Nanobody variants against a LysR substrate-binding domain

The surface this nanobody covers lies on a LysR substrate-binding domain-containing protein from Nocardioidaceae. It takes in one face of a helix and the turn that follows, a neighbouring loop with exposed hydrophobic side chains, and a patch where a glutamate sits beside the start of another helix.

Target sequence: MDQMRVAFVPGVTPDKWKKVWWEKNPRIRFELIPIQEDVQRSVLDDGTADMVIARLPVDLDSPAPLHCVRLYDEVQVVVAAKEHFVAAVEDQDVVAMADLDGEQLVQPHPSGWTPSADQLSFPEMSVKDAIEVAASGTGIVIVPMSIARLHHRKDVVQRAVDLEPTNVALIWLRDADSPVHQDFVGVARGRRAGSSRG

Starting nanobody: QVQLVESGGGMVQPGGSLRLSCAASGFTFRVSDMHWVRRAPGKGPEWVSTIFPKIGIVAYADSVEGRFTISRDNAKNTLYLQMNSLKPEDTALYYCAKYARRRFRRPHFYWGQGTQVTVSS

Predicted complex (target, then binder):
Amino acid sequence: MDQMRVAFVPGVTPDKWKKVWWEKNPRIRFELIPIQEDVQRSVLDDGTADMVIARLPVDLDSPAPLHCVRLYDEVQVVVAAKEHFVAAVEDQDVVAMADLDGEQLVQPHPSGWTPSADQLSFPEMSVKDAIEVAASGTGIVIVPMSIARLHHRKDVVQRAVDLEPTNVALIWLRDADSPVHQDFVGVARGRRAGSSRG
Amino acid sequence: QVQLVESGGGMVQPGGSLRLSCAASGFTFRVSDMHWVRRAPGKGPEWVSTIFPKIGIVAYADSVEGRFTISRDNAKNTLYLQMNSLKPEDTALYYCAKYARRRFRRPHFYWGQGTQVTVSS
């Protein structure tokens, strides 16, 4: 194995891991491949990437079994217009999901949580556009904090919600496991992916 | 001063069609999200449809999707709701609405007086 191609989903910042990798493995080519979440499994199956820094859940068994090493948790946040009542919640406080039951949820949440109010069927859209809808005050978006920061806007606020955190994990094909894969696992375990002091 | 005036309501048989209009003034119409909301007898307001001009999309409640079409004419400052395949459960007072921003409070909407839609044989 003469290269390591690592794909990563939005909100992950793997650049410092590339630096540590190069210091330890200067003879092995290393490439970072930005991807969207909807292909985070398939890029392993089609050989586009050797490893993925993914956001769970991911099917770990089909079409082929994966190794999975959890790296870190992500706080989930509600994103809403800056005039929304969640803006009055202190930064360290958490918004109860019950307080959002009257809202319009612009994009389905992976947990399956839905407000109890009758929902509009929003068309499929990018998370950037969904946050624009939230900025207008018509609805809310619930995403990991890293995604909210990636799409920062002056006309929105974000506040932690009482949903289970999402998990960022390193995944790769079990049948493709190698000493080179294990070397990158060592790099990633020594430093959390996307770590920021913000 | 924000003003919204709905029109185009009436009585129709099931399966019929109506087109509602909302004349808007007092704000920058072309960039504003605009909503249709209805209130059936004895019920609270039900969100029907929204148009989001900045991202070029529209949204509908499940109960009306495929039957209703929201649109607008920026030159006339007019919002429309085309209602096809009407059902008795579409009977309601229909309002157009514009979001009013209030700091640290739940959203507040400007409403027109509404236009009555009655679907019965």
């Amino acid at each position: 194995m003469d290269q390591m191609r690592v794909a990563f989903v939005p909100g992950v910042t793997p650049d410092k891991w590339k630096k540590v990798w190069w210091e330890k493995n200067p003879r092995i080519r290393f490439e970072l491949i930005p991807i969207q979440e909807d292909v985070q499994r398939s890029v392993l199956d089609d050989g586009t990437a050797d490893m993925v820094i993914a956001r769970l859940p991911v099917d770990l068994d089909s079409p082929a079994p994966l190794h999975c090493v959890r790296l870190y948790d992500e706080v989930q946040v509600v994103v809403a217009a800056k005039e929304h009542f969640v803006a009055a919640v202190e930064d360290q406080d958490v918004v109860a999901m019950a307080d959002l039951d009257g809202e319009q949820l612009v994009q389905p949440h992976p947990s399956g949580w839905t407000p109890s109010a009758d929902q509009l069927s929003f068309p499929e859209m990018s998370v950037k556009d969904a946050i624009e809808v939230a900025a207008s005050g018509t609805g809310i978006v619930i995403v990991p904090m890293s995604i909210a920061r990636l799409h920062h806007r002056k006309d929105v606020v974000q506040r932690a919600v009482d949903l289970e955190p999402t998990n960022v994990a390193l995944i790769w094909l079990r049948d493709a496991d190698s000493p080179v894969h294990q070397d990158f696992v060592g790099v990633a375990r020594g430093r959390r992916a996307g770590s920021s002091r913000g | 001063q924000v003003q919204l005036v709905e029109s185009g309501g009436g009585m129709v048989q099931p399966g019929g069609s109506l087109r509602l209009s909302c004349a808007a003034s007092g704000f920058t119409f072309r960039v504003s999200d605009m909503h249709w909301v209805r209130r059936a007898p004895g019920k609270g307001p039900e969100w029907v449809s929204t148009i989001f001009p900045k991202i070029g999309i529209v949204a509908y409640a499940d109960s009306v999707e495929g039957r209703f079409t929201i649109s607008r004419d920026n030159a006339k400052n007019t919002l429309y709701l085309q209602m096809n395949s009407l059902k008795p459960e579409d009977t309601a007072l229909y309002y157009c609405a514009k979001y009013a921003r209030r700091r640290f409070r739940r959203p507040h909407f400007y409403w027109g007086q509404g236009t009555q839609v009655t679907v019965s044989s």

All structures and outcomes here are computed, so they are plausible predictions that no measurement has confirmed. Numbering runs sequentially along each chain, with no antibody scheme. Every swap is in the binder, and each step is compared with the parent, the best design up to that point.

Step 1 pairs A59R in CDR2 with R105W in CDR3, and the predicted binding call is a large loss. In the parent, A59 rests against target P123, while R105 only grazes target E83 and F85. The variant has no reliable placement on the target. A long, charged arginine may not fit where a methyl group sat, though the two swaps cannot be separated here.

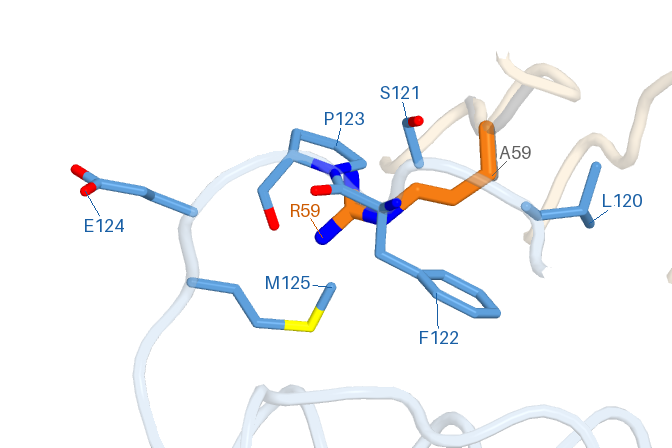
A59R laid onto the parent's pose, with the old side chain gray, the new one orange and target residues L120 through M125 blue. Each close-up shows one of several predicted models, with close polar atoms joined by dashes; the discussion ignores those that don't recur across predictions.

Step 2 makes D33E in CDR1 and I57L in CDR2, which give a far poorer predicted binder than the parent. D33 hydrogen-bonds to target S136 and I57 lies against target P123, but no dependable complex emerges after the swaps. Both are chemically conservative, which suggests that length or branching matters at one or both sites.

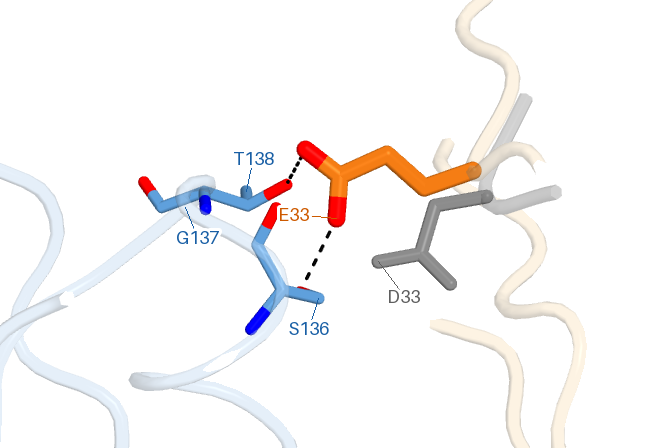
D33E beside target S136, G137 and T138.

In step 3, the variant with Y99N and R103P, both in CDR3, gains predicted affinity. Y99 leaned on target G137, whereas N99 hydrogen-bonds to the target's S136 backbone and to T138. A small amide plausibly suits this polar turn better than a ring. P103, like the arginine before it, only brushes target E83, though it may stiffen the loop. Binder K54 also gains a salt bridge with target E132. Both swaps are carried forward.

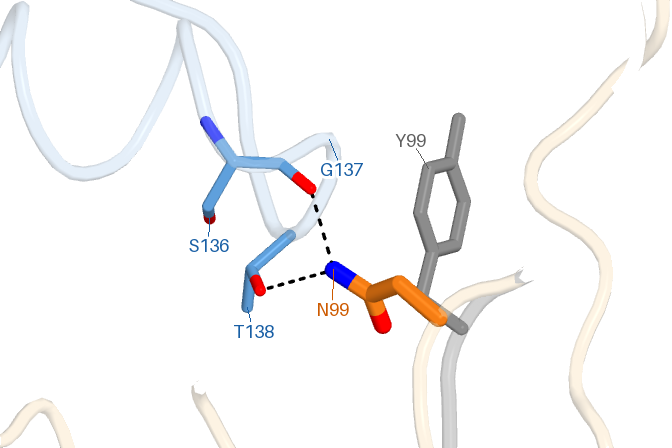
Y99N beside target S136, G137 and T138.

Where step 4 makes V58F in CDR2 and R102N in CDR3, computed affinity slips. Binder position 58 skims target P123 with either side chain, and N102 gives up the arginine's faint contact with target E83. Such marginal contacts explain little, although losing a positive charge near a glutamate could contribute. The parent stays.

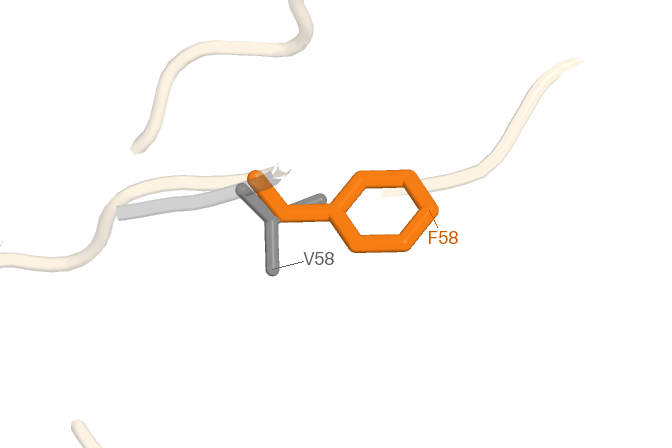
V58F, with no target residue near enough to be drawn.

Step 5 combines D33Q with R101K in CDR3, and the variant is expected to bind far more loosely. The parent's D33 now hydrogen-bonds to target S136 and T138, while R101 forms a salt bridge with target E83 and a hydrogen bond to the target's A135 backbone. The variant finds no convincing pose. Glutamine is neutral and longer than aspartate, and lysine lacks arginine's broad array of donors, so either could upset these bonds.

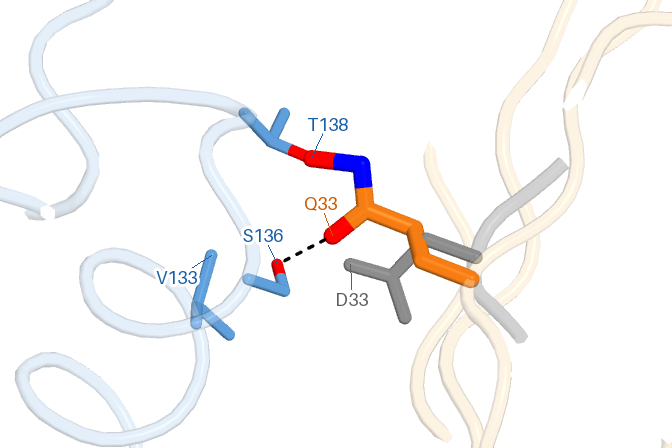
D33Q with target V133, S136 and T138.

Step 6 tries D33S with A59S, and the model says the pair weakens the interface. S33 still hydrogen-bonds to target T138 and engages the backbone of S136. A59 lay against target L120 and F122, while S59 keeps L120 and bonds to the target's S121 backbone. The binder shifts: its H35, P53 and K54 gain contacts, but W47 leaves target Q104 and I55 leaves target D129 and E132. The new bonds apparently do not repay the lost packing.

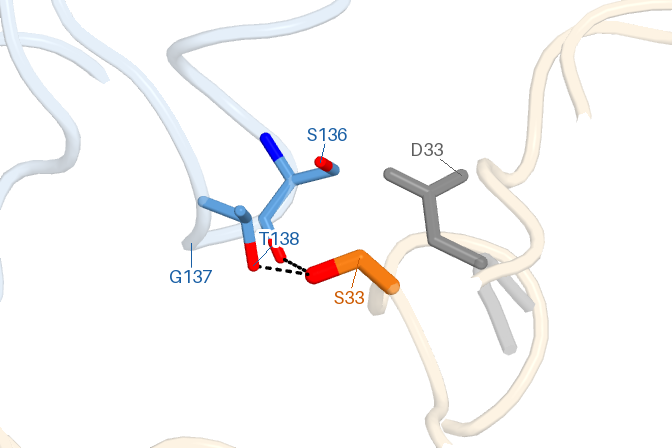
D33S next to target S136, G137 and T138.

For step 7, R101T with F104I in CDR3, the computed call is a loss. T101 lacks the arginine's salt bridge to target E83 and its bond to target A135. F104 lay on target A87 and A88 and made a backbone hydrogen bond with E83, but I104 only skims target K82, E83 and H84. Both swaps loosen the hold on the same patch, so either may be responsible.

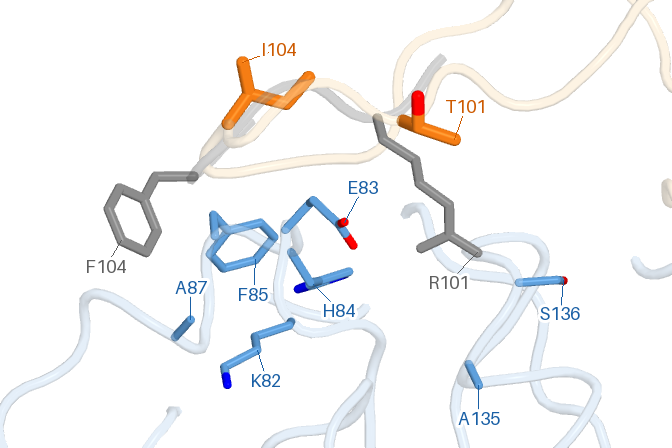
F104I and R101T with target residues including E83, F85, A87 and A135.

Step 8 joins D33Q to R101N, making a much poorer binder than the parent in the model. No trustworthy pose remains to replace the bonds from D33 to target S136 and T138, or from R101 to target E83 and A135. Asparagine is short and uncharged, so it cannot supply the salt bridge. D33Q is shared with step 5, but binder position 101 changes both times.

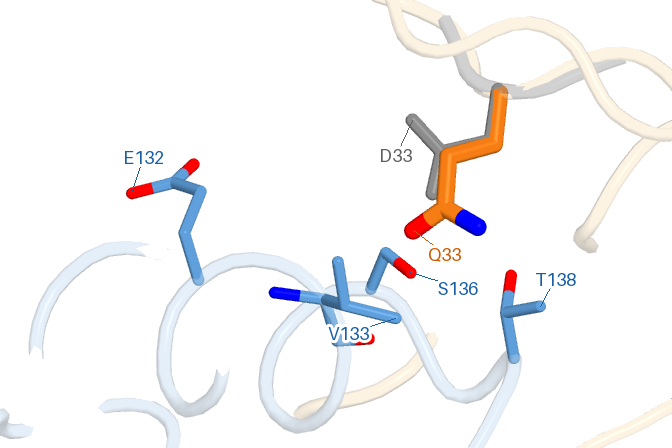
D33Q laid onto the parent's pose, near target E132, V133, S136 and T138.

The step 9 variant, A59W with F104W, loses a great deal of predicted affinity. The parent fits A59 against target L120 and F122, and F104 against target A87 and A88. With tryptophan at both sites, the binder cannot be placed with confidence. Crowding is a likely cause, and the jump in size is much greater at position 59.

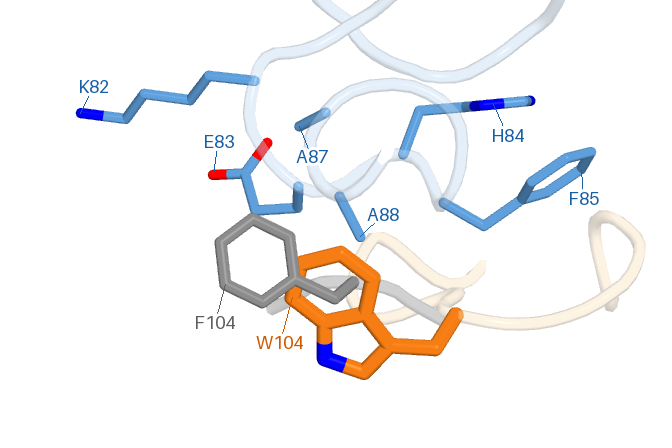
F104W near target E83, F85, A87 and A88.

With F52H and V58I made in CDR2 in step 10, modelled affinity climbs. F52 touched target F122, V133 and T138, while the smaller H52 sits against target E132 and V133. I58 stays peripheral, grazing target S121 and P123. Binder T50 now meets target L120 and F122, and I57 reaches target V133, so less bulk at position 52 may let its neighbours settle closer. Both swaps join the parent.

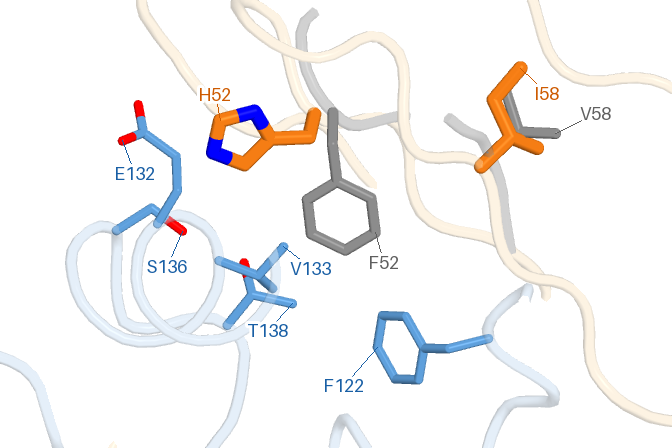
F52H and V58I with target F122, E132, V133, S136 and T138.

Step 11 brings I57F and R105E, and the result is predicted to bind much more loosely. In this parent, I57 nestles among target P123, M125 and V133, and R105 makes a backbone hydrogen bond with target F85. The variant has no credible pose. The ring may be too large for that niche, and the new glutamate may be repelled by target E83.

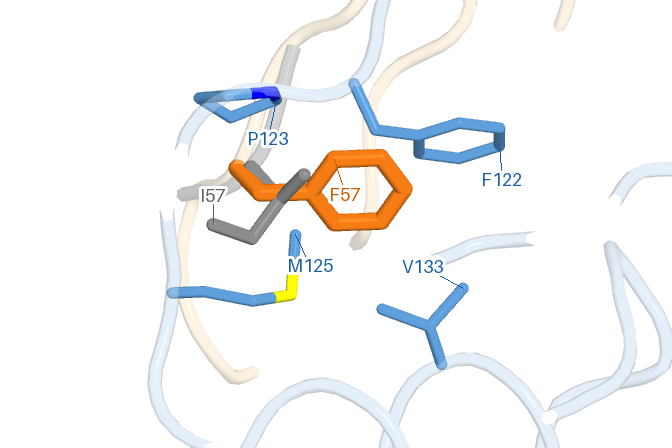
I57F among target F122, P123, M125 and V133.

Step 12 pairs I57F with I58T, which the model says greatly weakens the interface. Again the binder has no dependable placement. I58 was hardly in contact, whereas I57 was well packed, so suspicion falls on the phenylalanine shared with step 11, although it is not tested alone.

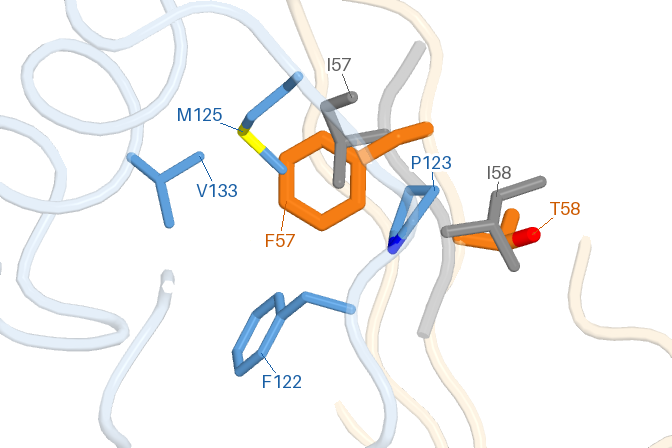
I57F and I58T with target F122, P123, M125 and V133.

Step 13 makes H52I in CDR2 and R106I in CDR3, and the predicted call is a gain. I52 keeps the contact with target V133 and drops E132. I106 stays against target F85 but loses the arginine's hydrogen bond to the backbone of target D99. Each swap matches an aliphatic side chain to a hydrophobic partner, which may be the benefit. The other changes do not explain a gain: I57 leaves target V133, R101 loses its bonds to the target backbone, and binder E46 and K54 approach like charges at target D118 and R153, respectively. Both swaps are kept.

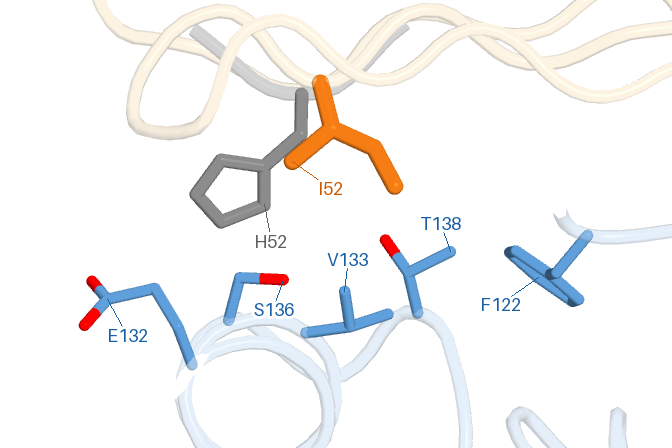
H52I with target F122, E132, V133, S136 and T138.

In step 14, N99S and F104M make a poorer predicted binder than the parent. S99 holds target T138 but loses the S136 backbone, perhaps for lack of reach. M104 only brushes target E83 and F85, without the phenylalanine's backbone bond or its seat on target A87 and A88. R101 regains its bond to target A135, but binder W47, A59 and I106 each lose some packing.

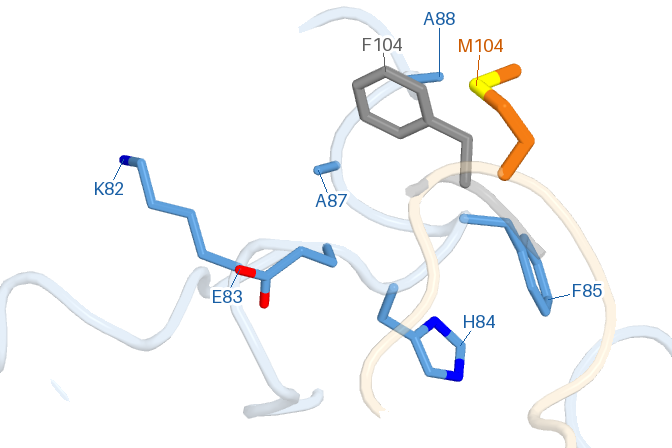
F104M near target E83, F85, A87 and A88.

The step 15 variant, D33L with I106D, suffers a large drop in computed affinity. Leucine's side chain cannot make the aspartate's hydrogen bonds to target S136 and T138, and D106 puts a charge where isoleucine lay on target F85. Either mismatch could matter, and there is no reliable structure to tell them apart.

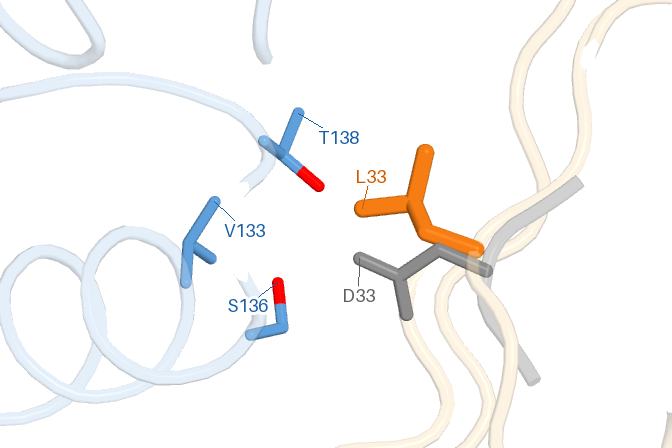
D33L beside target V133, S136 and T138.

Where step 16 places I55Y and A59Y in CDR2, expected affinity falls steeply. In the parent, I55 lies along target D129 and E132, and A59 meets target L120 and F122. The variant yields no convincing complex. Both swaps add bulk, and the outcome echoes those of the other variants with a large residue at position 59.

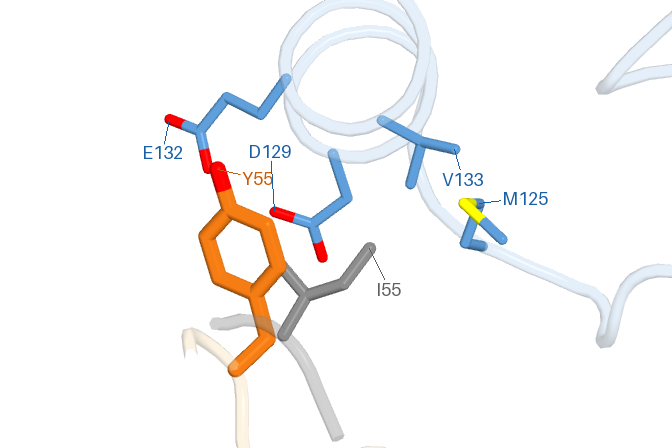
I55Y near target M125, D129, E132 and V133.

Step 17 combines R105W and I106L, and this variant is predicted to bind about as well as the parent. R105 only grazed target E83, H84 and F85, and I106 rested on F85. Neither replacement makes a lasting contact, and binder W47, T50 and F104 lose some packing, so the contacts do not explain the even result. Tolerance of R105W here points toward A59R as the problem in step 1, albeit on a different parent. Neither swap is kept.

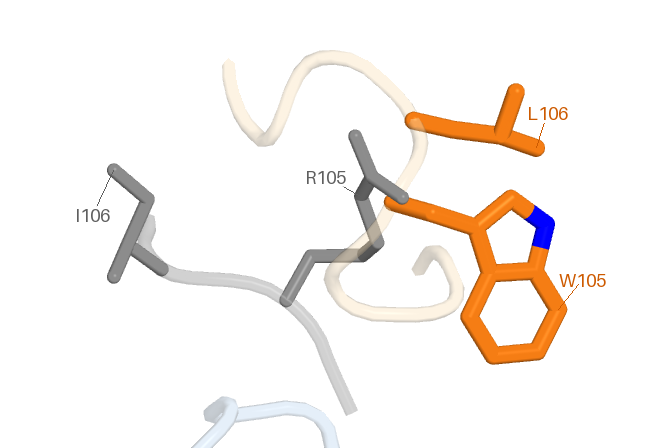
I106L and R105W, with the parent laid onto the new pose and no target residue near enough to be drawn.

The best design overall comes from step 13 and differs from the start by F52I, V58I, Y99N, R103P and R106I. It is predicted to bind far better than the start, and its modelled interface is moderately confident.

Final sequence: QVQLVESGGGMVQPGGSLRLSCAASGFTFRVSDMHWVRRAPGKGPEWVSTIIPKIGIIAYADSVEGRFTISRDNAKNTLYLQMNSLKPEDTALYYCAKNARRPFRIPHFYWGQGTQVTVSS

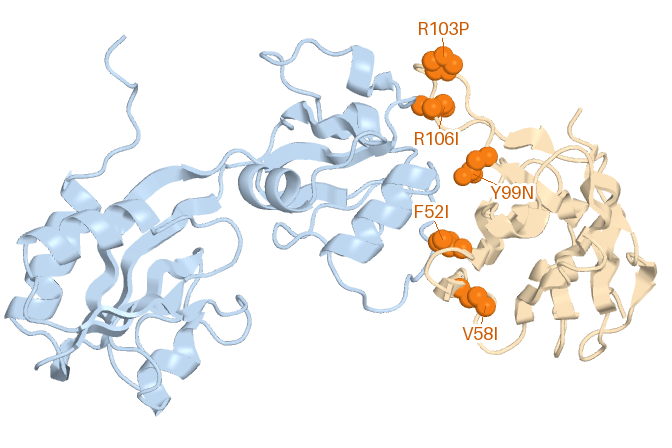
The whole final complex, with the target pale blue, the binder pale orange and side chains that differ from the start as orange spheres.

The predictions favor short polar side chains facing target S136 and T138, namely binder D33 and N99. Against the target's hydrophobic loop from L120 to M125, they favor a small A59 and a branched I57, supported by binder W47 and T50, with framework Y60 and D62 hydrogen-bonding to target S121. Along the target helix, the best design sets I52 on V133, I55 on D129 and E132, and K54 in a salt bridge with E132. In CDR3, the predictions favor R101 for its salt bridge to target E83 and F104 for its backbone bond there and its fit on target A87 and A88. Binder positions 103, 105 and 106 appear more forgiving, with an aliphatic residue acceptable at 106.

Because every swap came with a partner, these preferences are inferences. On that footing, the predictions argue against replacing binder D33, R101 or F104, enlarging A59, reshaping I57, or placing acidic residues at 105 and 106, near target E83 and F85.